# Designing a minibinder against a MarR family regulator

The target is a MarR family DNA-binding transcriptional regulator from Micrococcales, or possibly one domain of it.

Target sequence: MGQEVLDEVTGYLLKRVHAALRAEMEAVLRPLGLTVAQYACLEVLDRADAVTSAQLAREAFISRQSMTVLLSGMESRGWVEVVRGKGRARPYRITATGRAALDPGRAAVTDVEGRMVGALDSGQRRDLHELLGQCLHGLTVSGS

Starting binder: PNLDAKQFDDLLDALIDNGVDFDDEAQILKGVYKYVKKNMPGATEEQVKEAFKEFLKQYKEALQ

Modelled complex:
């Protein structure tokens, strides 16, 4: 099946947009010393007070094992820490060092987002966001 | 031929993006091969195997 025919299928175009977005995110995060997964993890932690590794895995769409390995590396770099003394749950929290890493990464990713939607007016950007949400809902709420 | 922290992080990130099942070493090897071919097209099969062994070592150490 040729590329031109696949470009007319919404799901394939979405796959291509995702691949391009990820490549751009990698390019802007690499000089800052961040991977896409590290950035995503720090973003989740910055938006919440304290998050367990299981919650992080769900929010970032990453397996529990991979999240454990990811958090180990980020903890050794001082970006995240375990909140002690909260029973058997071991929630993680972003540190000041982690925020110092996250802030330039967030600025760079926001710029990539702006370039991705740069040809869209504000109404189109709002509609795109809402339509993508509806697509996601349709794929995640079947029969639950 | 070892992986420094940045190389390990980058390889882990690529494997995560590709949906690798980390309980399946054959999938890890395939992912390492794909990553190395994309980023170092001249890499030998032996270099790929060494990257795979080193990745597994560091991955297992991080799991405890």
């Amino acid at each position: 099946m040729g590329q031109e025919v696949l470009d007319e299928v919404t799901g394939y175009l979405l796959k291509r947009v995702h691949a391009a977005l990820r490549a751009e995110m990698e390019a802007v995060l690499r000089p800052l010393g961040l991977t896409v997964a590290q950035y995503a993890c720090l973003e989740v932690l910055d938006r919440a007070d304290a998050v367990t590794s299981a919650q992080l895995a769900r929010e970032a769409f990453i397996s529990r094992q991979s999240m454990t390995v990811l958090l180990s590396g980020m903890e050794s770099r001082g970006w995240v820490e375990v909140v002690r003394g909260k029973g058997r749950a071991r929630p993680y929290r972003i540190t000041a060092t982690g925020r110092a890493a996250l802030d330039p990464g967030r600025a760079a990713v926001t710029d990539v987002e702006g370039r991705m939607v740069g040809a869209l007016d504000s109404g189109q950007r709002r509609d795109l966001h809402e339509l993508l949400g509806q697509c996601l809902h349709g794929l995640t709420v079947s029969g639950s | 031929p070892n992986l420094d922290a940045k190389q390990f992080d980058d390889l882990l990130d690529a494997l995560i993006d590709n949906g690798v099942d980390f309980d399946d070493e054959a999938q890890i090897l395939k992912g390492v091969y794909k990553y190395v071919k994309k980023n170092m097209p001249g890499a030998t099969e032996e270099q790929v195997k060494e990257a795979f062994k080193e990745f597994l070592k560091q991955y297992k150490e991080a799991l405890q």

All structures and binding changes here are computed predictions, not laboratory observations.

## Step 1

On the binder's first helix, Phe8 rests against the target's Val69, and Ile16 against its Ile62 and Ser66. The binder's Leu63, on the third helix, meets target Thr68 and Val69. What does Phe8Gln/Ile16Leu/Leu63Phe do to affinity?

It sharply reduces predicted affinity, leaving no reliable bound structure. All three substitutions alter hydrophobic contacts, so any could be responsible. The starting design remains the template.

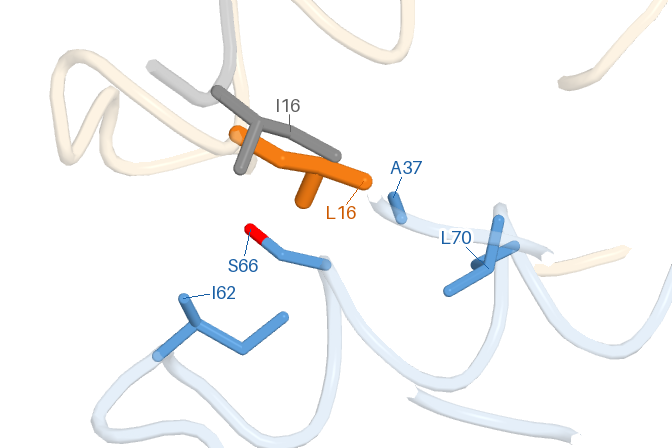
Ile16Leu near target Ile62 and Ser66, with the old side chain gray, the new one orange and target residues blue. Only one of the repeated predictions is pictured each time, with dashes for its possible hydrogen bonds; the discussion ignores those that don't recur across predictions.

## Step 2

The binder's Asp13 forms a salt bridge with target Arg22, hydrogen-bonds to the backbone of Ala37, touches Thr35 and lies near the like-charged Glu26. Binder Ala14 grazes target Arg22, and binder Ala62 contacts target Val69. Could Asp13Arg/Ala14Phe/Ala62Val cost the binder some grip?

Yes, the modelled grip loosens greatly, and the binder's position becomes uncertain. Placing a positive charge beside target Arg22 is a plausible cause, though the other substitutions may contribute.

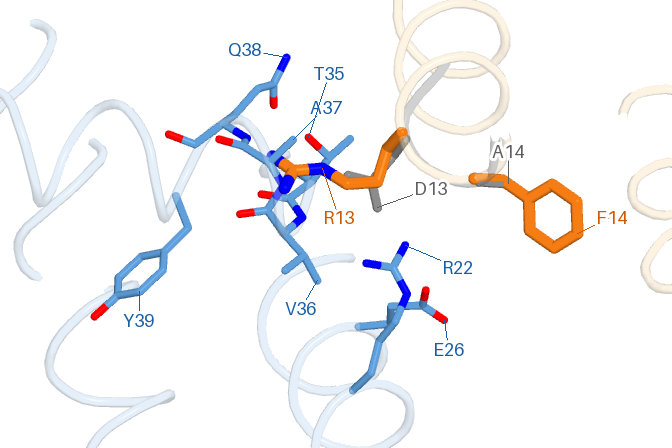
Asp13Arg/Ala14Phe, overlaid on the earlier pose, near target Arg22, Glu26 and Thr35.

## Step 3

The binder's Phe8 and Tyr59 both lean on target Val69, while its loop residue Asp23 hydrogen-bonds to target Gln65. Should Phe8Pro/Asp23Asn/Tyr59Lys be avoided?

Yes, predicted binding drops steeply, with no dependable complex. Proline may distort the first helix, and lysine puts a charge by a nonpolar residue, but their effects cannot be separated.

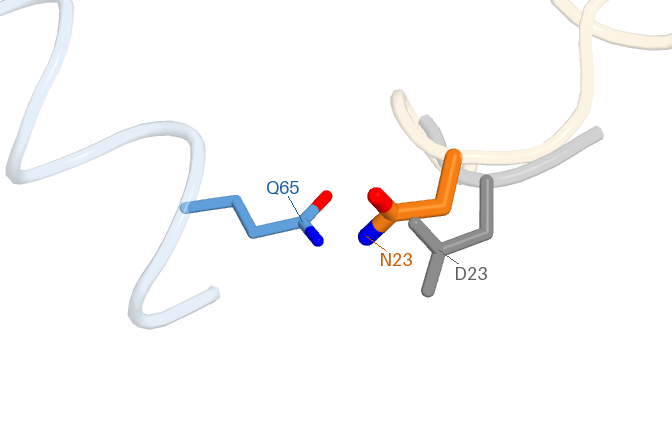
Asp23Asn, overlaid on the earlier pose, beside target Gln65.

## Step 4

Binder Asp13 pairs with target Arg22 and the Ala37 backbone, and neighboring Ala14 only brushes that arginine. How does Asp13Trp/Ala14Asp affect affinity?

Computed affinity falls a long way, and no clear binding arrangement emerges. Tryptophan probably suits this polar site poorly, and an acid one position along does not rescue the design.

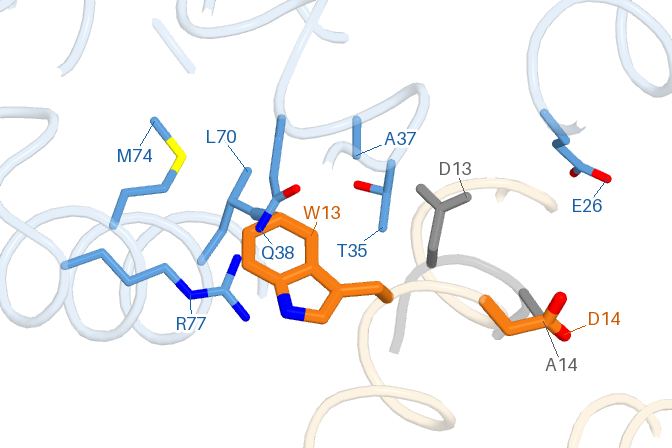
Asp13Trp/Ala14Asp with target Glu26, Thr35, Ala37 and Gln38.

## Step 5

The binder's Leu63 lies against target Thr68 and Val69. Could Leu63Phe alone weaken its hold?

Yes, the predicted hold is far weaker, and the binder cannot be placed with confidence. The rigid ring may not fit where leucine does. This substitution could be enough to explain step 1, which leaves the other two made there unjudged.

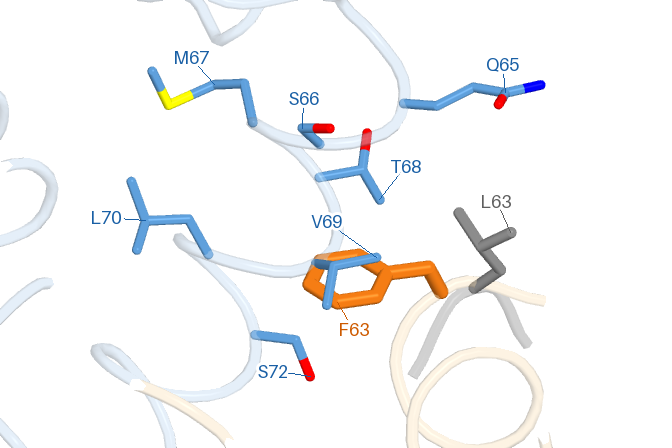
Leu63Phe, overlaid on the earlier pose, near target Thr68 and Val69.

## Step 6

Asp17, on the binder's first helix, lies along target Arg22 and forms a salt bridge with it. Is Asp17Glu something to avoid?

No, it gives predicted binding a large boost. Glu17 keeps those contacts and adds a hydrogen bond to target His18. Its extra methylene group probably lets the same charge reach further across this basic patch. This design becomes the template.

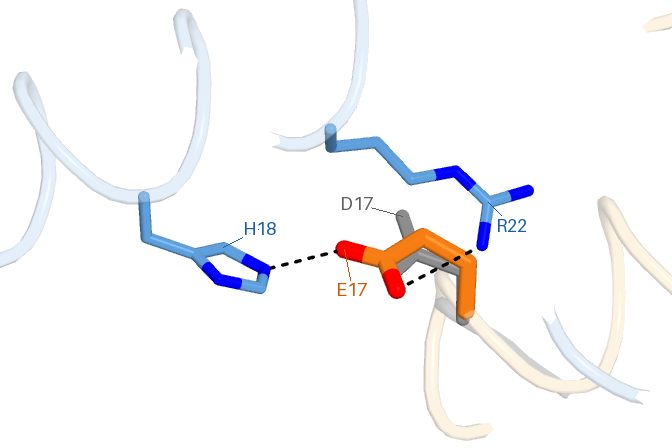
Asp17Glu beside target His18 and Arg22.

## Step 7

Binder Ile16 sits against target Ile62 and Ser66. In the binder's loop, Phe22 skims target Ser63, Gln65 and Ser66, and Asp23 hydrogen-bonds to Gln65. What happens to affinity with Ile16Thr/Phe22Ile/Asp23Ser?

It is predicted to plunge, and the bound geometry is unresolved. All three side chains shrink, which may leave this edge of the interface poorly filled.

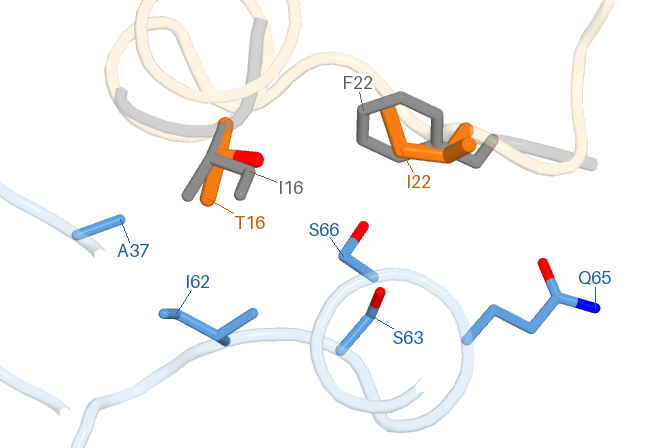
Ile16Thr/Phe22Ile, overlaid on the earlier pose, near target Ile62, Gln65 and Ser66.

## Step 8

Binder Glu17 engages target His18 and Arg22, while binder Leu63 now touches target Gln65, Thr68 and Val69. Might Glu17Pro/Leu63Val loosen the grip?

Yes, the computed grip loosens drastically, with no trustworthy placement. Proline removes the acid and tends to break helices, while valine has less reach than leucine. Either could matter.

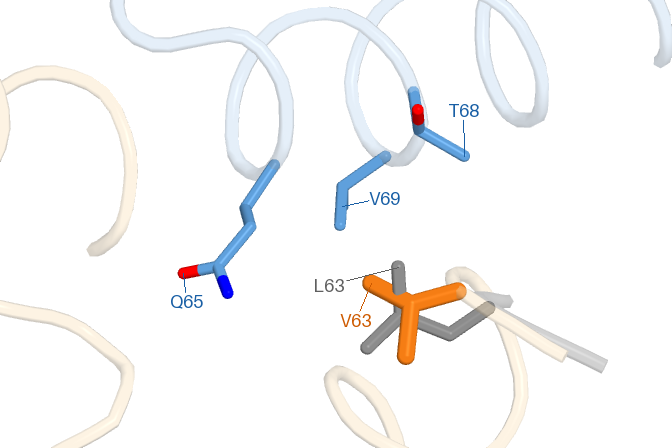
Leu63Val near target Gln65, Thr68 and Val69.

## Step 9

The binder's Leu12 nestles against target Leu70, and its Asp23 hydrogen-bonds to target Gln65. Is Leu12Phe/Asp23Tyr best left out?

Yes, binding is expected to be much poorer, and no convincing complex forms. Both substitutions introduce aromatic rings, and crowding is one possible explanation.

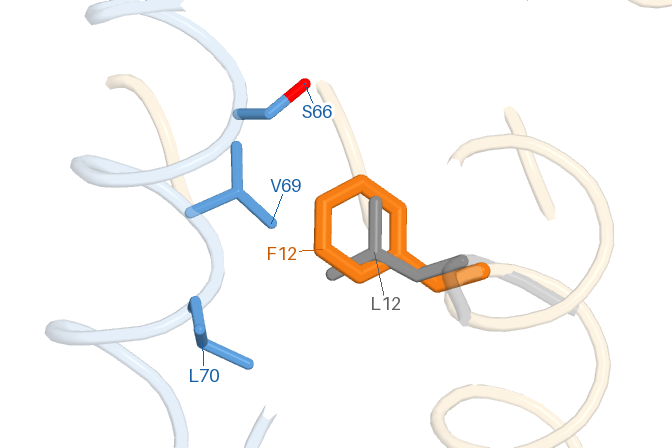
Leu12Phe near target Ser66, Val69 and Leu70.

## Step 10

Asp10, on the binder's first helix, hardly reaches target Thr35, and Ala62, on its third, contacts target Val69. What does Asp10Glu/Ala62His do to affinity?

It raises predicted affinity. Glu10 forms a salt bridge with target Arg30, while His62 keeps the Val69 contact and also meets target Ser72, hydrogen-bonding to it. Elsewhere, binder Leu12 gains contact with target Val69, and binder Asp23 loses its bond to target Gln65. Both longer side chains seem to find new partners, so neither gets sole credit. The pair enters the template.

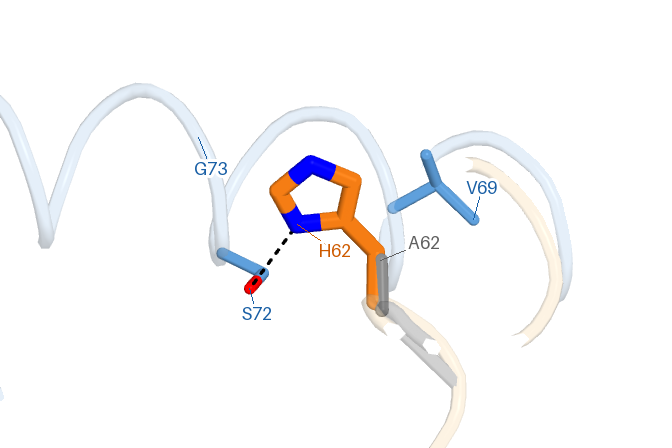
Ala62His with target Val69, Ser72 and Gly73.

## Step 11

Binder Leu12 touches target Val69 and Leu70, binder Glu17 holds target His18 and Arg22, and binder Phe22 lightly brushes target Gln65 and Ser66. Could Leu12Val/Glu17Asp/Phe22Val cost some grip?

Yes, a great deal of the predicted grip goes. Binder Val22 settles against target Gln65, but Val12 no longer reaches target Leu70, and Asp17 loses target His18 despite keeping its salt bridge. Undoing step 6 probably explains part of the loss.

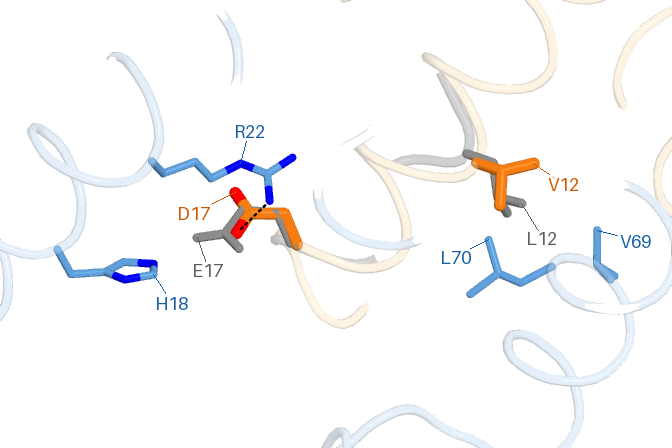
Glu17Asp/Leu12Val with target His18, Arg22, Val69 and Leu70.

## Step 12

The binder's His62 contacts target Val69 and hydrogen-bonds to Ser72, while its Leu63 covers target Gln65, Thr68 and Val69. Should His62Ile/Leu63Ser be avoided?

Yes, modelled binding drops. Binder Ile62 still touches target Val69 and has a backbone hydrogen bond with Ser72, but binder Ser63 makes no lasting contact. Serine is probably too small and polar to replace leucine, though losing the histidine may also count.

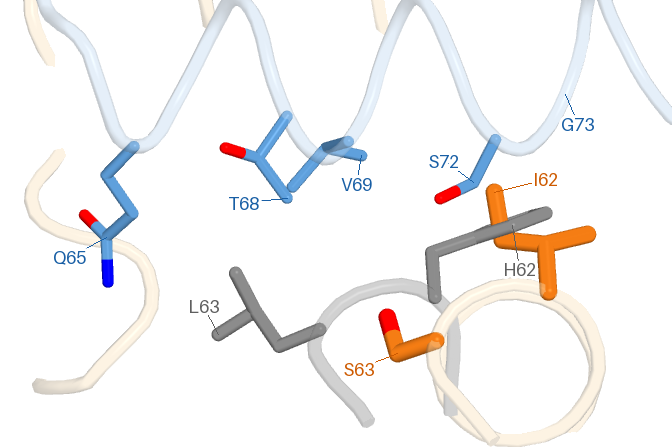
His62Ile/Leu63Ser near target Gln65, Thr68, Val69 and Ser72.

## Step 13

The binder's Lys6 lies near the like-charged target Arg30, its Val32 on the second helix has no steady target contact, and its Tyr59 rests on target Gln65 and Val69. How does affinity respond to Lys6Arg/Val32Thr/Tyr59Met?

Predicted affinity rises. Arg6 lies against target Arg30 despite their shared charge, Thr32 stays clear of the target, and Met59 only grazes target Val69. Meanwhile, binder Phe22 reaches Val69 and binder Asp23 regains its bond to target Gln65. Removing the tyrosine ring may let the loop settle closer, but no substitution is tested alone. All three join the template.

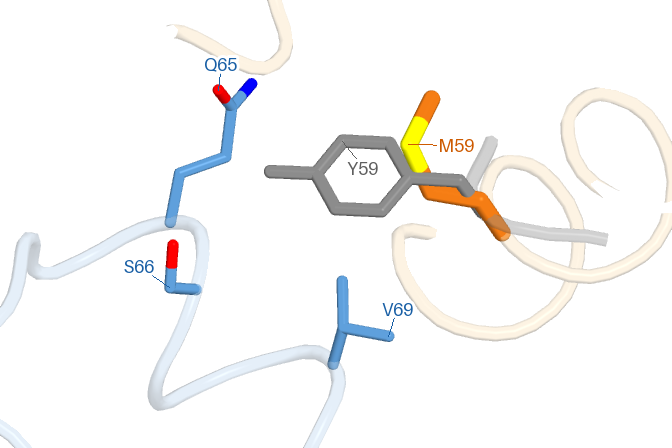
Tyr59Met near target Gln65, Ser66 and Val69.

## Step 14

The binder's Phe22 now lies across target Gln65, Ser66 and Val69. Would Phe22Asn weaken its hold?

Yes, the predicted hold weakens severely, and the binder has no well-defined position. A small polar amide presumably cannot cover the surface that the ring does.

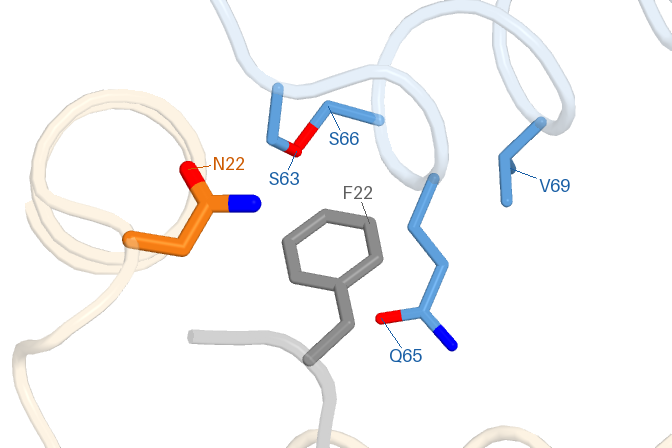
Phe22Asn, overlaid on the earlier pose, near target Gln65, Ser66 and Val69.

## Step 15

Binder Leu12 meets target Val69 and Leu70, binder Phe22 spans target Gln65, Ser66 and Val69, and binder His62 touches target Val69 and hydrogen-bonds to Ser72. Is Leu12Ile/Phe22Tyr/His62Tyr one to avoid?

Yes, computed binding declines. Tyr22 adds a hydrogen bond to target Ser66, and Tyr62 extends to target Gly73, with a backbone hydrogen bond to Ser72. However, Ile12 loses target Leu70, and binder Asp23 lets go of target Gln65. These losses may outweigh the gains.

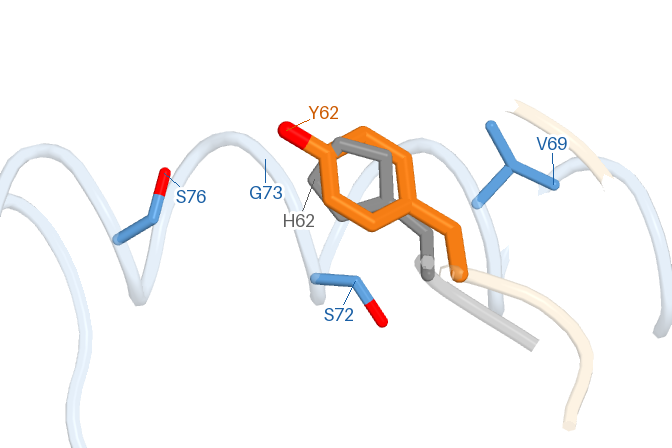
His62Tyr with target Val69, Ser72 and Gly73.

## Step 16

Asp9, on the binder's first helix, hydrogen-bonds to target Gln38 and forms a salt bridge with Arg77. Asn39, on its second helix, only skims target Arg30. What does Asp9Tyr/Asn39Thr do to affinity?

It greatly lowers predicted affinity. Tyr9 trades those polar partners for contact with target Gly73, and binder Thr39 has no steady contact. Binder Asp13 gains a bond to the target's Val36 backbone, while binder Phe22 slips off target Val69. Losing the acid at position 9 is the likeliest cause.

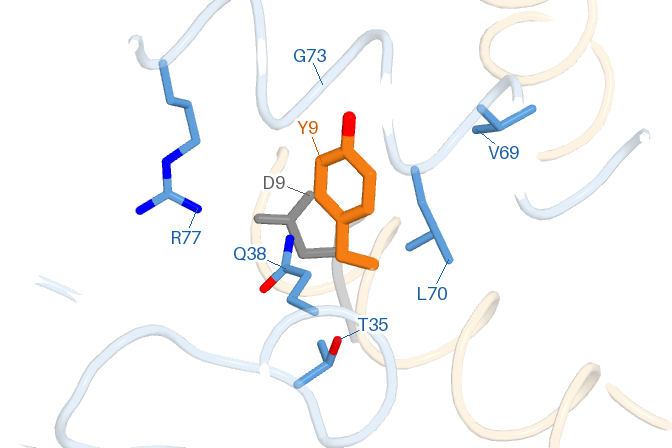
Asp9Tyr near target Gln38, Gly73 and Arg77.

## Step 17

Binder Asp13 holds target Arg22 through a salt bridge and a backbone hydrogen bond, and also engages target Thr35 and Ala37, close to Glu26. Could Asp13Ser cost some grip?

Yes, the modelled grip loosens. Ser13 keeps Thr35 and the Ala37 backbone bond but loses Arg22. Pairing with that arginine appears to be worth more than relieving the repulsion from Glu26.

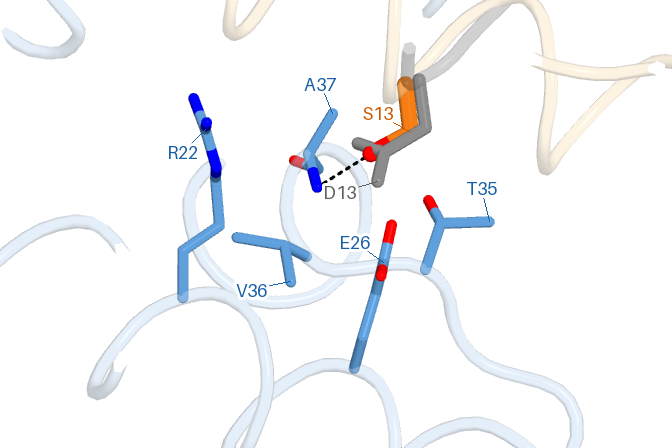
Asp13Ser with target Arg22, Glu26, Thr35 and Ala37.

## Step 18

The binder's Leu12 sits against target Val69 and Leu70, and its Asp13 links target Arg22 to the Ala37 backbone. Should Leu12Lys/Asp13Glu be avoided?

Yes, predicted binding falls sharply, leaving no credible complex. Lysine brings charge to a hydrophobic patch, and glutamate may be too long for aspartate's site. Their shares of the loss are unknown.

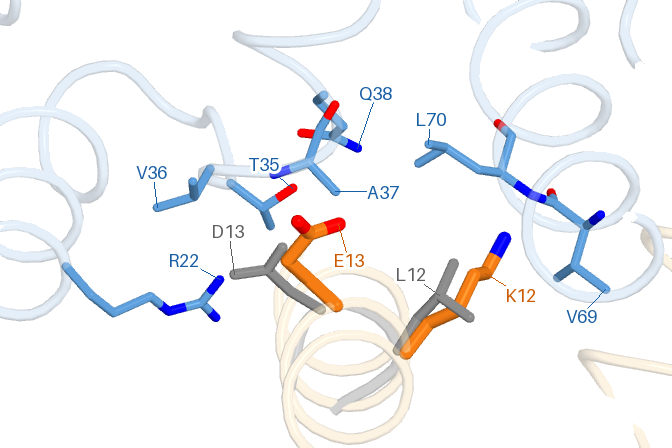
Asp13Glu/Leu12Lys, overlaid on the earlier pose, near target Arg22, Ala37, Val69 and Leu70.

## The best design

The template from step 13, carrying Lys6Arg/Asp10Glu/Asp17Glu/Val32Thr/Tyr59Met/Ala62His, is the best overall. It has a confidently modelled interface and is predicted to bind far better than the start.

Final binder: PNLDARQFDELLDALIENGVDFDDEAQILKGTYKYVKKNMPGATEEQVKEAFKEFLKQMKEHLQ

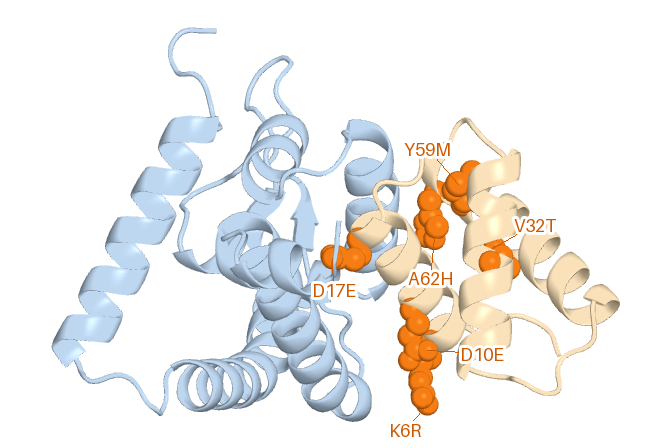
The final complex, with the target pale blue, the binder pale orange and side chains that differ from the start as orange spheres.

## What does this target want from a binder?

The predictions favor acids along the binder's first helix, matched in length to their partners: Asp9 for target Gln38 and Arg77, Glu10 for Arg30, Asp13 for Arg22 and the Ala37 backbone, and Glu17 for His18 and Arg22. The evidence is clearest at positions 13 and 17, where substitutions are tested singly.

They also favor close hydrophobic cover of target Val69 and its neighbors by binder Phe8, Leu12, Phe22 and Leu63, with binder Ile16 against target Ile62. Binder His62 and Asp23 add hydrogen bonds to target Ser72 and Gln65.

The predictions argue against removing those acids, putting a small polar residue at binder position 22, or swapping Leu63 for phenylalanine. More tentatively, since these changes come only in combinations, they discourage proline in the first helix and replacing Leu12.